User: The target is hemerythrin from Terasakiella: MPKKIDWNEKLSTEILSLDEQHAALFQLFNEFIDVMETGSSQTVLVEQYTYIISETLKHFAYEEQIMKNIGFPEYSAHKEHHEILRQDADLILKDLQDGKGGDEISPSVNFLRALIVKHMVEKDLKIRDYIKQGTL

The starting minibinder is: QNKLGATVELERDGDELTITVTVAGQTVTVTIPVTGPVSVEIFDSDVEDPFVVVSVYDDDDGSLSANVVVYIDNDGNLQYAVREYEKKR

The predicted pose of the binder on its target:
Amino acid sequence: MPKKIDWNEKLSTEILSLDEQHAALFQLFNEFIDVMETGSSQTVLVEQYTYIISETLKHFAYEEQIMKNIGFPEYSAHKEHHEILRQDADLILKDLQDGKGGDEISPSVNFLRALIVKHMVEKDLKIRDYIKQGTL
Amino acid sequence: QNKLGATVELERDGDELTITVTVAGQTVTVTIPVTGPVSVEIFDSDVEDPFVVVSVYDDDDGSLSANVVVYIDNDGNLQYAVREYEKKR
């Protein structure tokens, strides 16, 4: 069973809009895990996961625009990591569209979770650190 | 470092890689096929429990062959998940 992502203050970027989007995406991710557990129809799995991808892409675009606006030095590396996450997420969508059920995709969902947490800590929090250094 | 600590031991025997991970006094062992390079990342932060990612690559074309994630699950138990990739033609 995939591990959920719980929001906590240690993940805060200190940018309210980013934190709200991250918490909302975590909620969607955790709800998808619940749907996987209940043995929901393939149509429901595909629809809910597709919605997560759509909201994630909007979030990536928003976050990337913030990084550009503030002149964030690691913008290009951060954007490249967004593409890595997207590619791994798309593999799960393909499996769902091919008819793989919740148990079959569970290892891939756990791996995506690991990548998401790592991304938050190693990339997203650096945006906060950069802004804080500029204001001190 | 982290509050729980994590250790990883790898043993390669022919075409098999045995991965032994200890976190918070719990140990799991998993064996997977291996033909090429192996990378290990211990993710150790104060955000959550440590987790380990092991990636195995194909020695012919350098493509990713498998991932193993070792993590503390929602019930506090050390678990692992293996994702294997099909080798393309």

Expert: Every structure and binding effect described here is a computed prediction, not a measurement.

User: Would mutating the binder's phenylalanine 43 to leucine and valine 47 to aspartate disrupt binding?

Expert: Yes, binding is predicted to suffer badly. In the starting design, Phe43 lies against the target's Lys118, Val121 and Glu122, and Val47 against its Leu11 and Val121. The candidate cannot be placed reliably, so its contacts are unknown. Shrinking a ring and putting a charge beside nonpolar residues could each hurt.

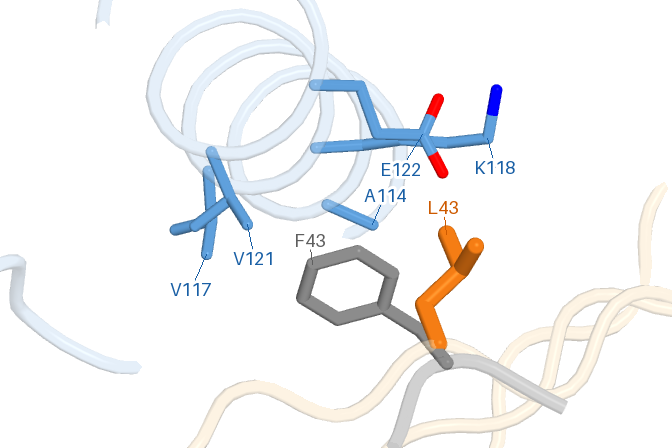
Phenylalanine 43 to leucine, laid onto the earlier pose near the target's Lys118, Val121 and Glu122, with the old side chain gray, the new one orange and target residues blue. Throughout, dashed lines are the polar contacts of just the one model drawn; the description keeps to bonds found in a majority of the models.

User: With aspartate 49 to tyrosine, would the binder hold on more firmly?

Expert: No, less firmly, by prediction. Asp49 only grazes the target's Lys3. The candidate docks differently, with Tyr49 just brushing the target's Leu16 and Ser17, so the ring seems to find no snug site. The starting design remains the incumbent.

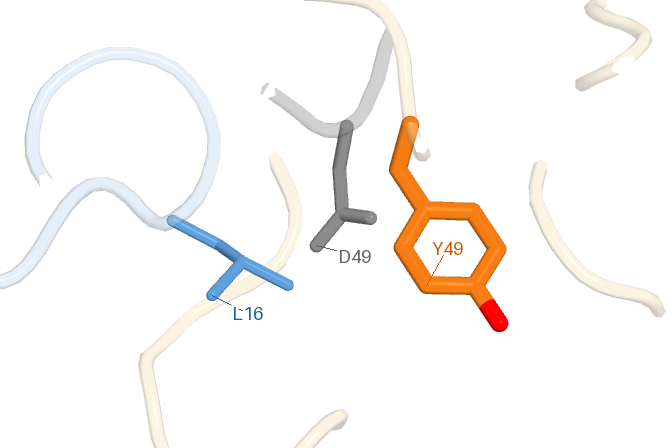
Aspartate 49 to tyrosine near the target's Leu16, with the old binder laid onto the new pose.

User: Suppose asparagine 74 to aspartate is introduced. What happens to binding?

Expert: It is expected to weaken. Asn74 hydrogen-bonds to the target's backbone at Pro2 and Lys4, whereas Asp74 merely rests against its Lys3. Aspartate lacks the amide's hydrogen-bond donor, which may explain the loss despite new polar contacts elsewhere. The incumbent stays.

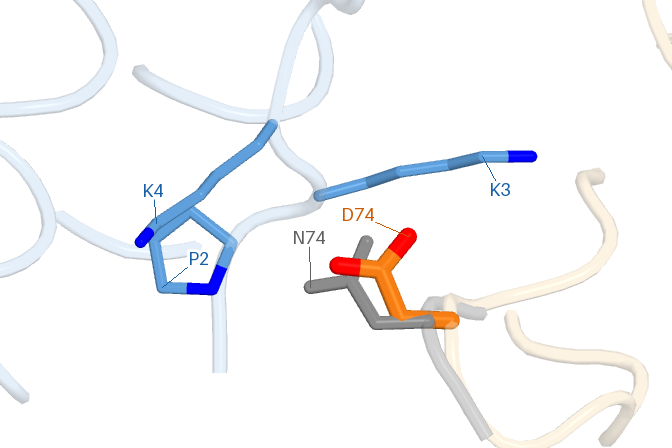
Asparagine 74 to aspartate beside the target's Pro2, Lys3 and Lys4.

User: Rate asparagine 67 to arginine with arginine 83 to valine as a modification.

Expert: Harmful, the predictions say. In the incumbent, Asn67 meets the target's Phe111 and Arg83 its Ser108. The candidate has no dependable docking position. A long charged chain may fit poorly against the target's ring, or valine may lack reach, but the two effects cannot be separated.

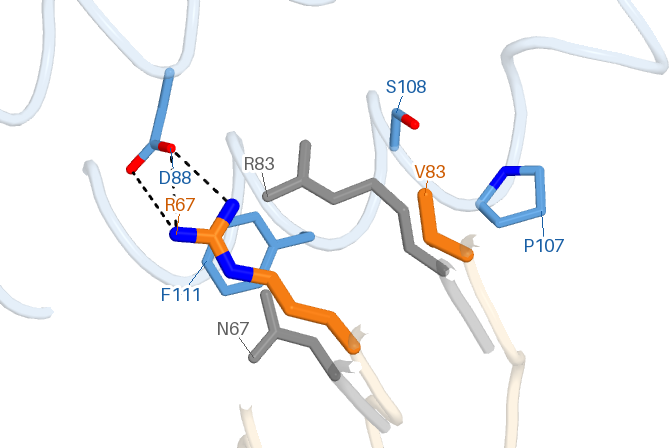
Arginine 83 to valine and asparagine 67 to arginine, with the target's Asp88, Pro107, Ser108 and Phe111.

User: Valine 53 to leucine plus valine 69 to isoleucine: keep or toss?

Expert: Toss; predicted binding worsens. Both valines sit on the target's Phe111. Ile69 stays there, but Leu53 lies against the target's Leu115 and Lys118 as the binder shifts, and the binder's Phe51 leaves the target's Val117. The added bulk may keep the sheet from settling in the same way.

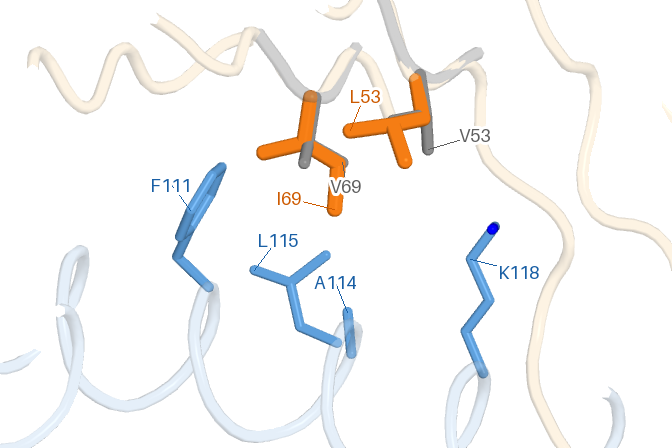
Valine 69 to isoleucine and valine 53 to leucine near the target's Phe111, Leu115 and Lys118, with the old binder laid onto the new pose.

User: Is combining serine 45 to leucine, aspartate 49 to tyrosine and asparagine 74 to aspartate a gain or a loss?

Expert: A predicted gain, and this candidate becomes the incumbent. Ser45 only skims the target's Val121, while Leu45 nestles against its Lys10, Leu11 and Val117 in a shifted pose, and the binder's Val47 gives up its nonpolar contacts. Tyr49 makes no lasting contact, and Asp74 loses the backbone hydrogen bonds. Since those two mutations each fare worse alone, leucine covering a greasy patch is a tempting explanation, but it is never tested by itself.

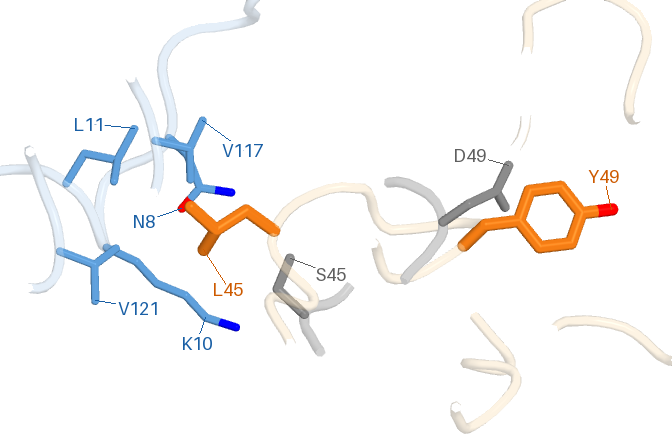
Serine 45 to leucine and aspartate 49 to tyrosine near the target's Lys10, Leu11 and Val117, with the old binder laid onto the new pose.

User: Would glutamate 41 to lysine disrupt binding?

Expert: No, predicted binding looks undisturbed. Glu41 forms a salt bridge with the target's Lys118 but also sits against its like-charged Glu122. Lys41 simply touches that glutamate. Losing an attraction and a repulsion together may cancel out. The incumbent is unchanged.

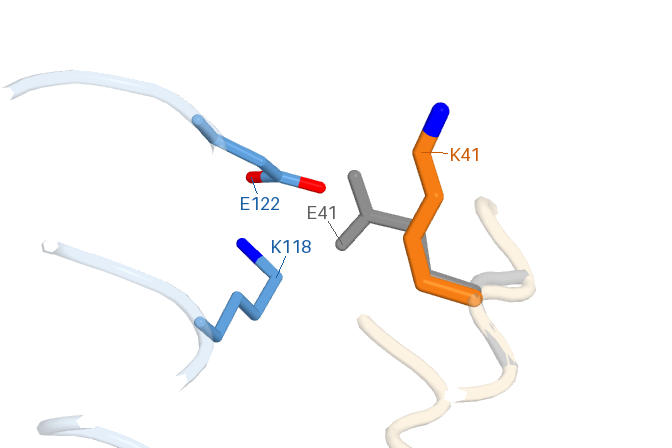
Glutamate 41 to lysine beside the target's Lys118 and Glu122.

User: Would aspartate 74 to alanine give a firmer hold?

Expert: No, the modelled hold is about as firm as before. Asp74 has only glancing contact with the target's Met1 and Lys3, and Ala74 leans on that methionine. The carboxylate appears to contribute little here, and the incumbent keeps Asp74.

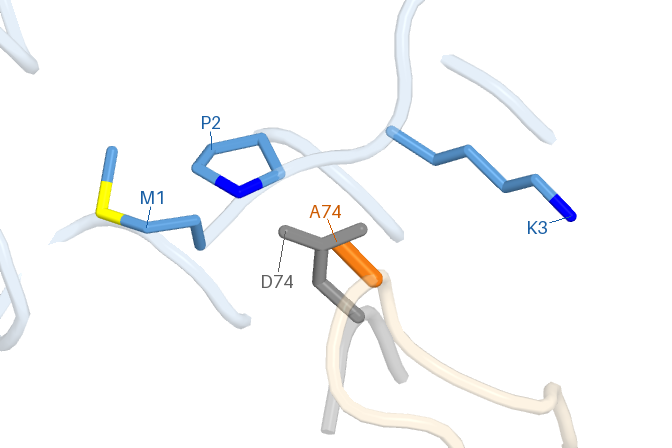
Aspartate 74 to alanine near the target's Met1, Pro2 and Lys3.

User: Suppose valine 53 to leucine is introduced alone. What happens?

Expert: Predicted binding weakens sharply. Either side chain touches the target's Lys118, but with leucine the binder's Leu45 loses the target's Leu11 and Val117, and its Glu48 approaches the target's like-charged Asp6. Both Leu53 candidates fare worse, suggesting that this position suits a compact side chain. Val53 stays.

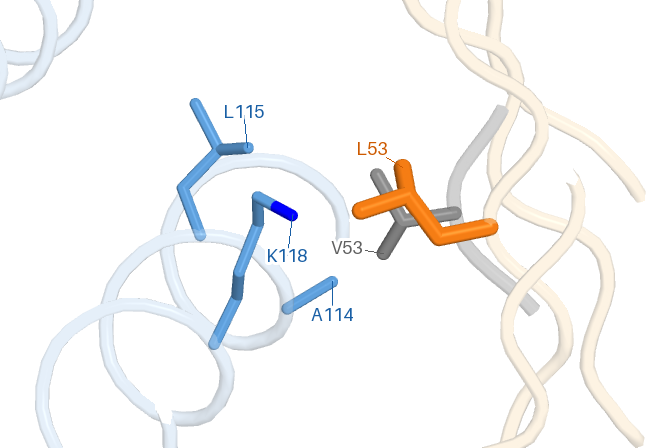
Valine 53 to leucine against the target's Ala114, Leu115 and Lys118.

User: Rate alanine 24 to aspartate together with glutamate 41 to lysine.

Expert: Beneficial, according to the prediction, making this the new incumbent. Position 24 has no stable target contact before or after, and Lys41 gives up both the salt bridge and the repulsion of Glu41. Elsewhere, the binder's Phe43 gains the target's Glu122, and its Glu48 gains a hydrogen bond to the target's Asn8 and a salt bridge to Lys10. Lys41 alone is neutral, so Asp24 or the pairing may matter, apparently indirectly.

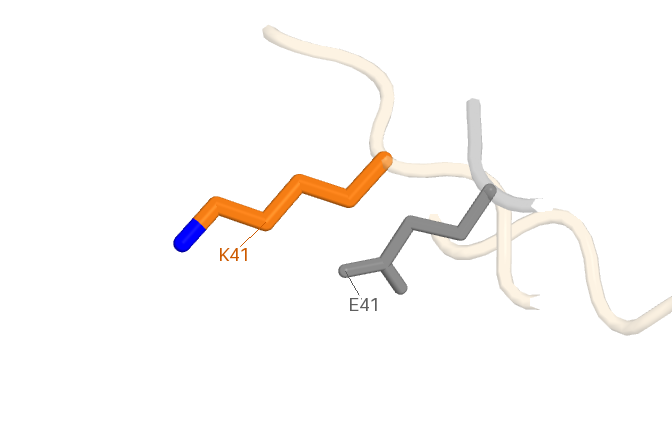
Glutamate 41 to lysine, with the old binder laid onto the new pose and no target residue close enough to draw.

User: Valine 69 to tyrosine plus tyrosine 85 to methionine: keep or toss?

Expert: Toss; binding is predicted to be much worse. Val69 fits against the target's Phe111 and Ala114, while Tyr85 rests on its Ile84 and hydrogen-bonds to its Asp88. No trustworthy complex emerges for the candidate. A ring at 69 may crowd the interface, and methionine lacks tyrosine's hydroxyl, so either could be responsible.

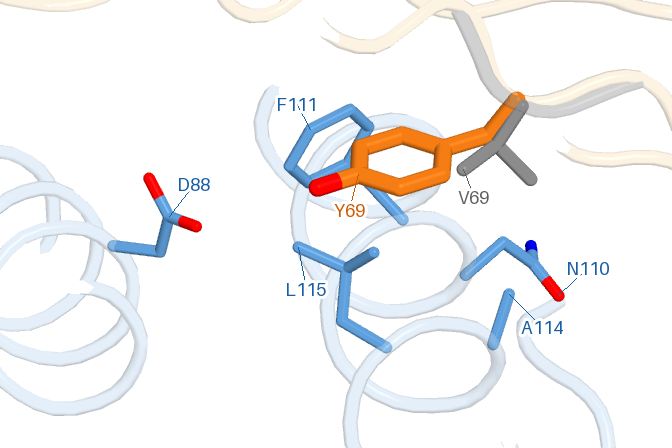
Valine 69 to tyrosine, laid onto the earlier pose near the target's Asn110, Phe111 and Ala114.

User: Is serine 65 to valine a gain or a loss for binding?

Expert: A computed gain, so Val65 joins the incumbent. Neither side chain keeps contact with the target. Yet the binder's Phe43, Tyr49 and Val53 newly reach the target's Val117, Lys10 and Ala114, respectively. Valine favors beta strands and may steady the binding sheet, though the contacts do not establish that.

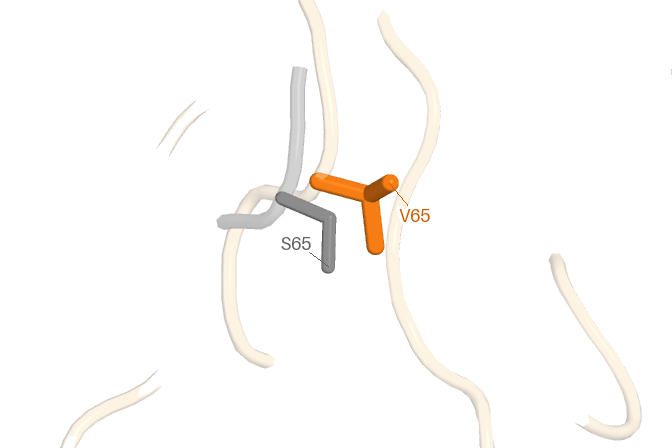
Serine 65 to valine, with no target residue close enough to draw.

User: Would phenylalanine 43 to leucine, aspartate 73 to asparagine and valine 82 to leucine disrupt binding?

Expert: Yes, severely, in the prediction. Phe43 spans the target's Val117, Lys118, Val121 and Glu122, while Leu43 keeps only Lys118. Positions 73 and 82 have marginal contact at most, before and after. The binder's Glu48 also loses its polar partners. The missing ring is a plausible cause, though not isolated, and the incumbent stands.

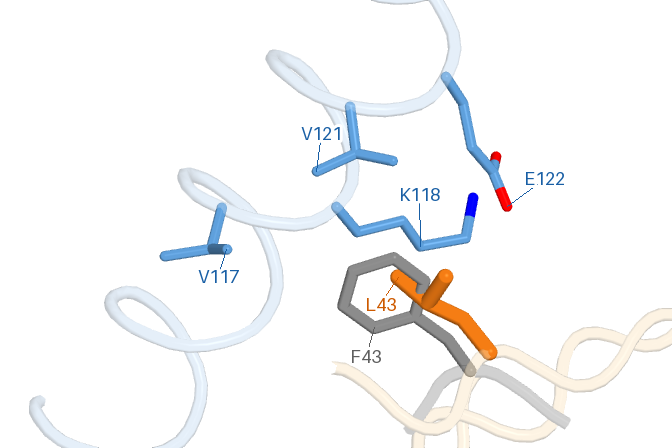
Phenylalanine 43 to leucine beside the target's Val117, Lys118, Val121 and Glu122.

User: With tyrosine 85 to tryptophan, would the binder hold on more firmly?

Expert: No, far less firmly, as modelled. Trp85 still touches the target's Ile84 but loses Tyr85's contact and hydrogen bond with its Asp88. Farther away, the binder's Phe43 slips off the target's Val117. A larger ring seems unable to replace a well-placed hydroxyl, so Tyr85 remains.

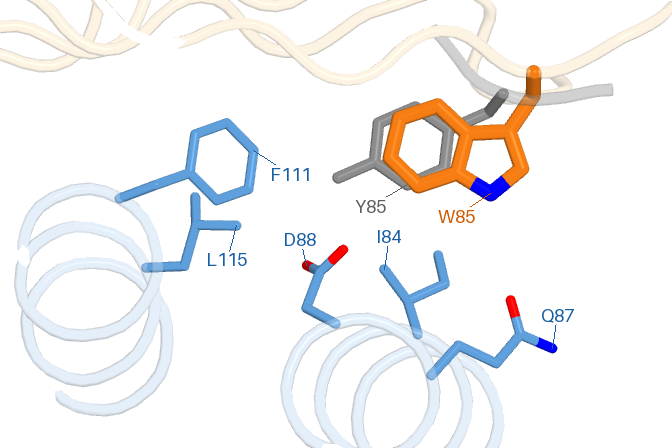
Tyrosine 85 to tryptophan near the target's Ile84, Gln87 and Asp88.

User: Suppose asparagine 67 to histidine and arginine 83 to phenylalanine are introduced. What happens?

Expert: Binding is expected to fall steeply. In the incumbent, Asn67 contacts the target's Phe111 and Leu115, while Arg83 runs along its Leu91 and Phe111 and forms a salt bridge with its Asp88. The candidate's placement is too uncertain to read. Phenylalanine cannot supply that charge, and histidine may crowd its site, but neither mutation is tested alone.

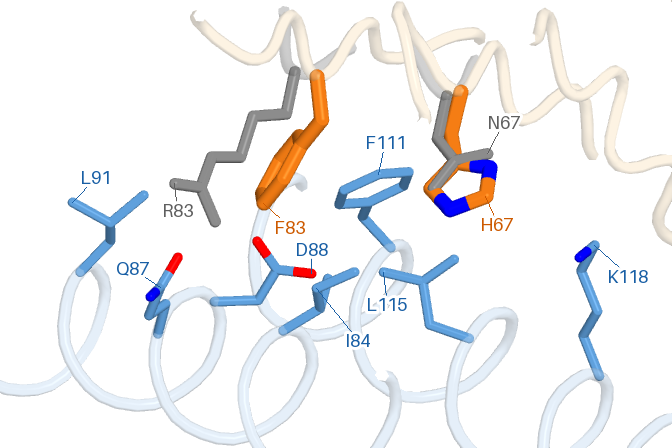
Arginine 83 to phenylalanine and asparagine 67 to histidine, with the target's Asp88, Leu91, Phe111 and Leu115.

User: Rate aspartate 73 to arginine with aspartate 74 to leucine.

Expert: Very harmful, by prediction. Asp73 grazes the target's Lys3, and Arg73 makes no lasting contact. Leu74 touches that lysine and removes Asp74's repulsion with the target's Glu37. These local changes hardly explain the drop, though the binder's Phe43, Leu45 and Asp46 all lose contacts elsewhere. The incumbent holds.

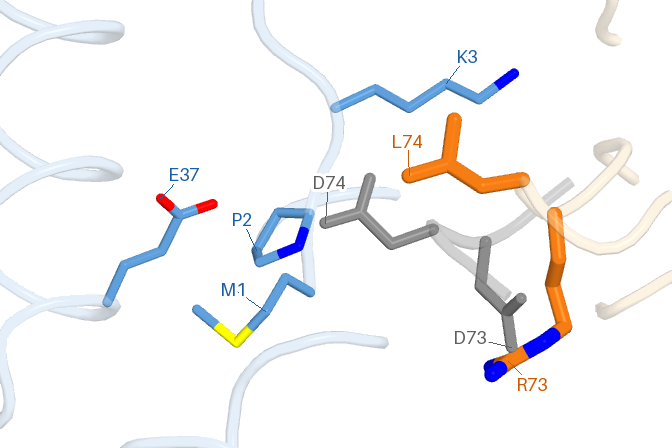
Aspartate 74 to leucine and aspartate 73 to arginine near the target's Met1, Lys3 and Glu37.

User: Phenylalanine 43 to aspartate: keep or toss?

Expert: Toss; predicted binding worsens greatly. Asp43 gains a salt bridge with the target's Lys118, but abandons its Val117 and Val121 and sits near its like-charged Glu122. Together with the Leu43 candidates, this suggests that broad nonpolar coverage matters more here than an ion pair.

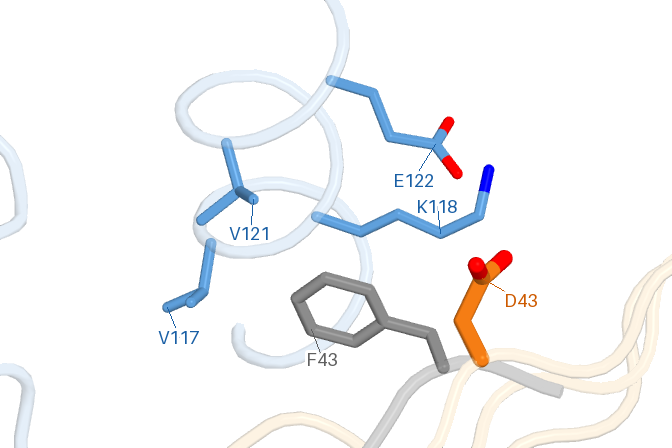
Phenylalanine 43 to aspartate beside the target's Val117, Lys118, Val121 and Glu122.

User: Which design comes out best overall?

Expert: The incumbent carrying Asp24, Lys41, Leu45, Tyr49, Val65 and Asp74. It is predicted to bind far better than the start, with a confidently modelled interface. Its sequence is: QNKLGATVELERDGDELTITVTVDGQTVTVTIPVTGPVSVKIFDLDVEYPFVVVSVYDDDDGSLVANVVVYIDDDGNLQYAVREYEKKR

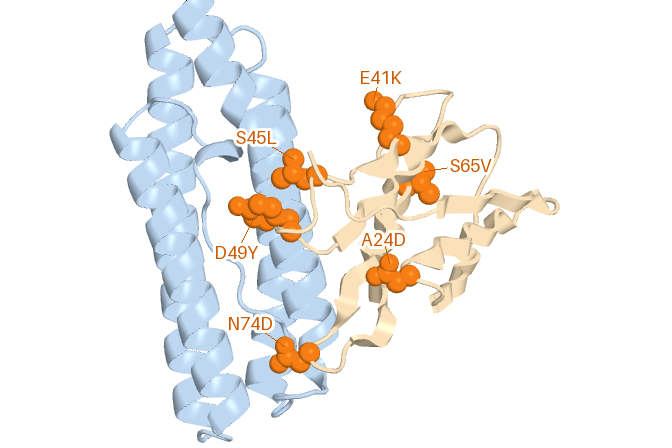
The final complex, with the target pale blue, the binder pale orange and side chains that differ from the start as orange spheres.

User: What does this target want from a binder?

Expert: The predictions favor a sheet that covers the target's helical face from Pro107 to Glu122. On the binder, that means an aromatic Phe43 over the target's Val117 and Val121, flanked by Leu45 and Phe51, with compact Val53, Asn67 and Val69 around the target's Phe111, Ala114 and Leu115.

Polar contacts hold the edges. The binder's Arg83 and Tyr85 offer a positive charge and a hydroxyl to the target's Asp88, while its Asp46 and Glu48 pair with the target's Lys10. The binder's Tyr49, unhelpful alone, ends up against the target's Ile5, Leu11 and Val117, hydrogen-bonding to the nearby backbone. Behind the interface, strand-friendly Val65 is favored.

The predictions argue against shrinking or charging position 43, enlarging 53 and replacing Tyr85. With less certainty, because those mutations come in pairs, they also disfavor extra bulk at 67 or 69 and losing Arg83.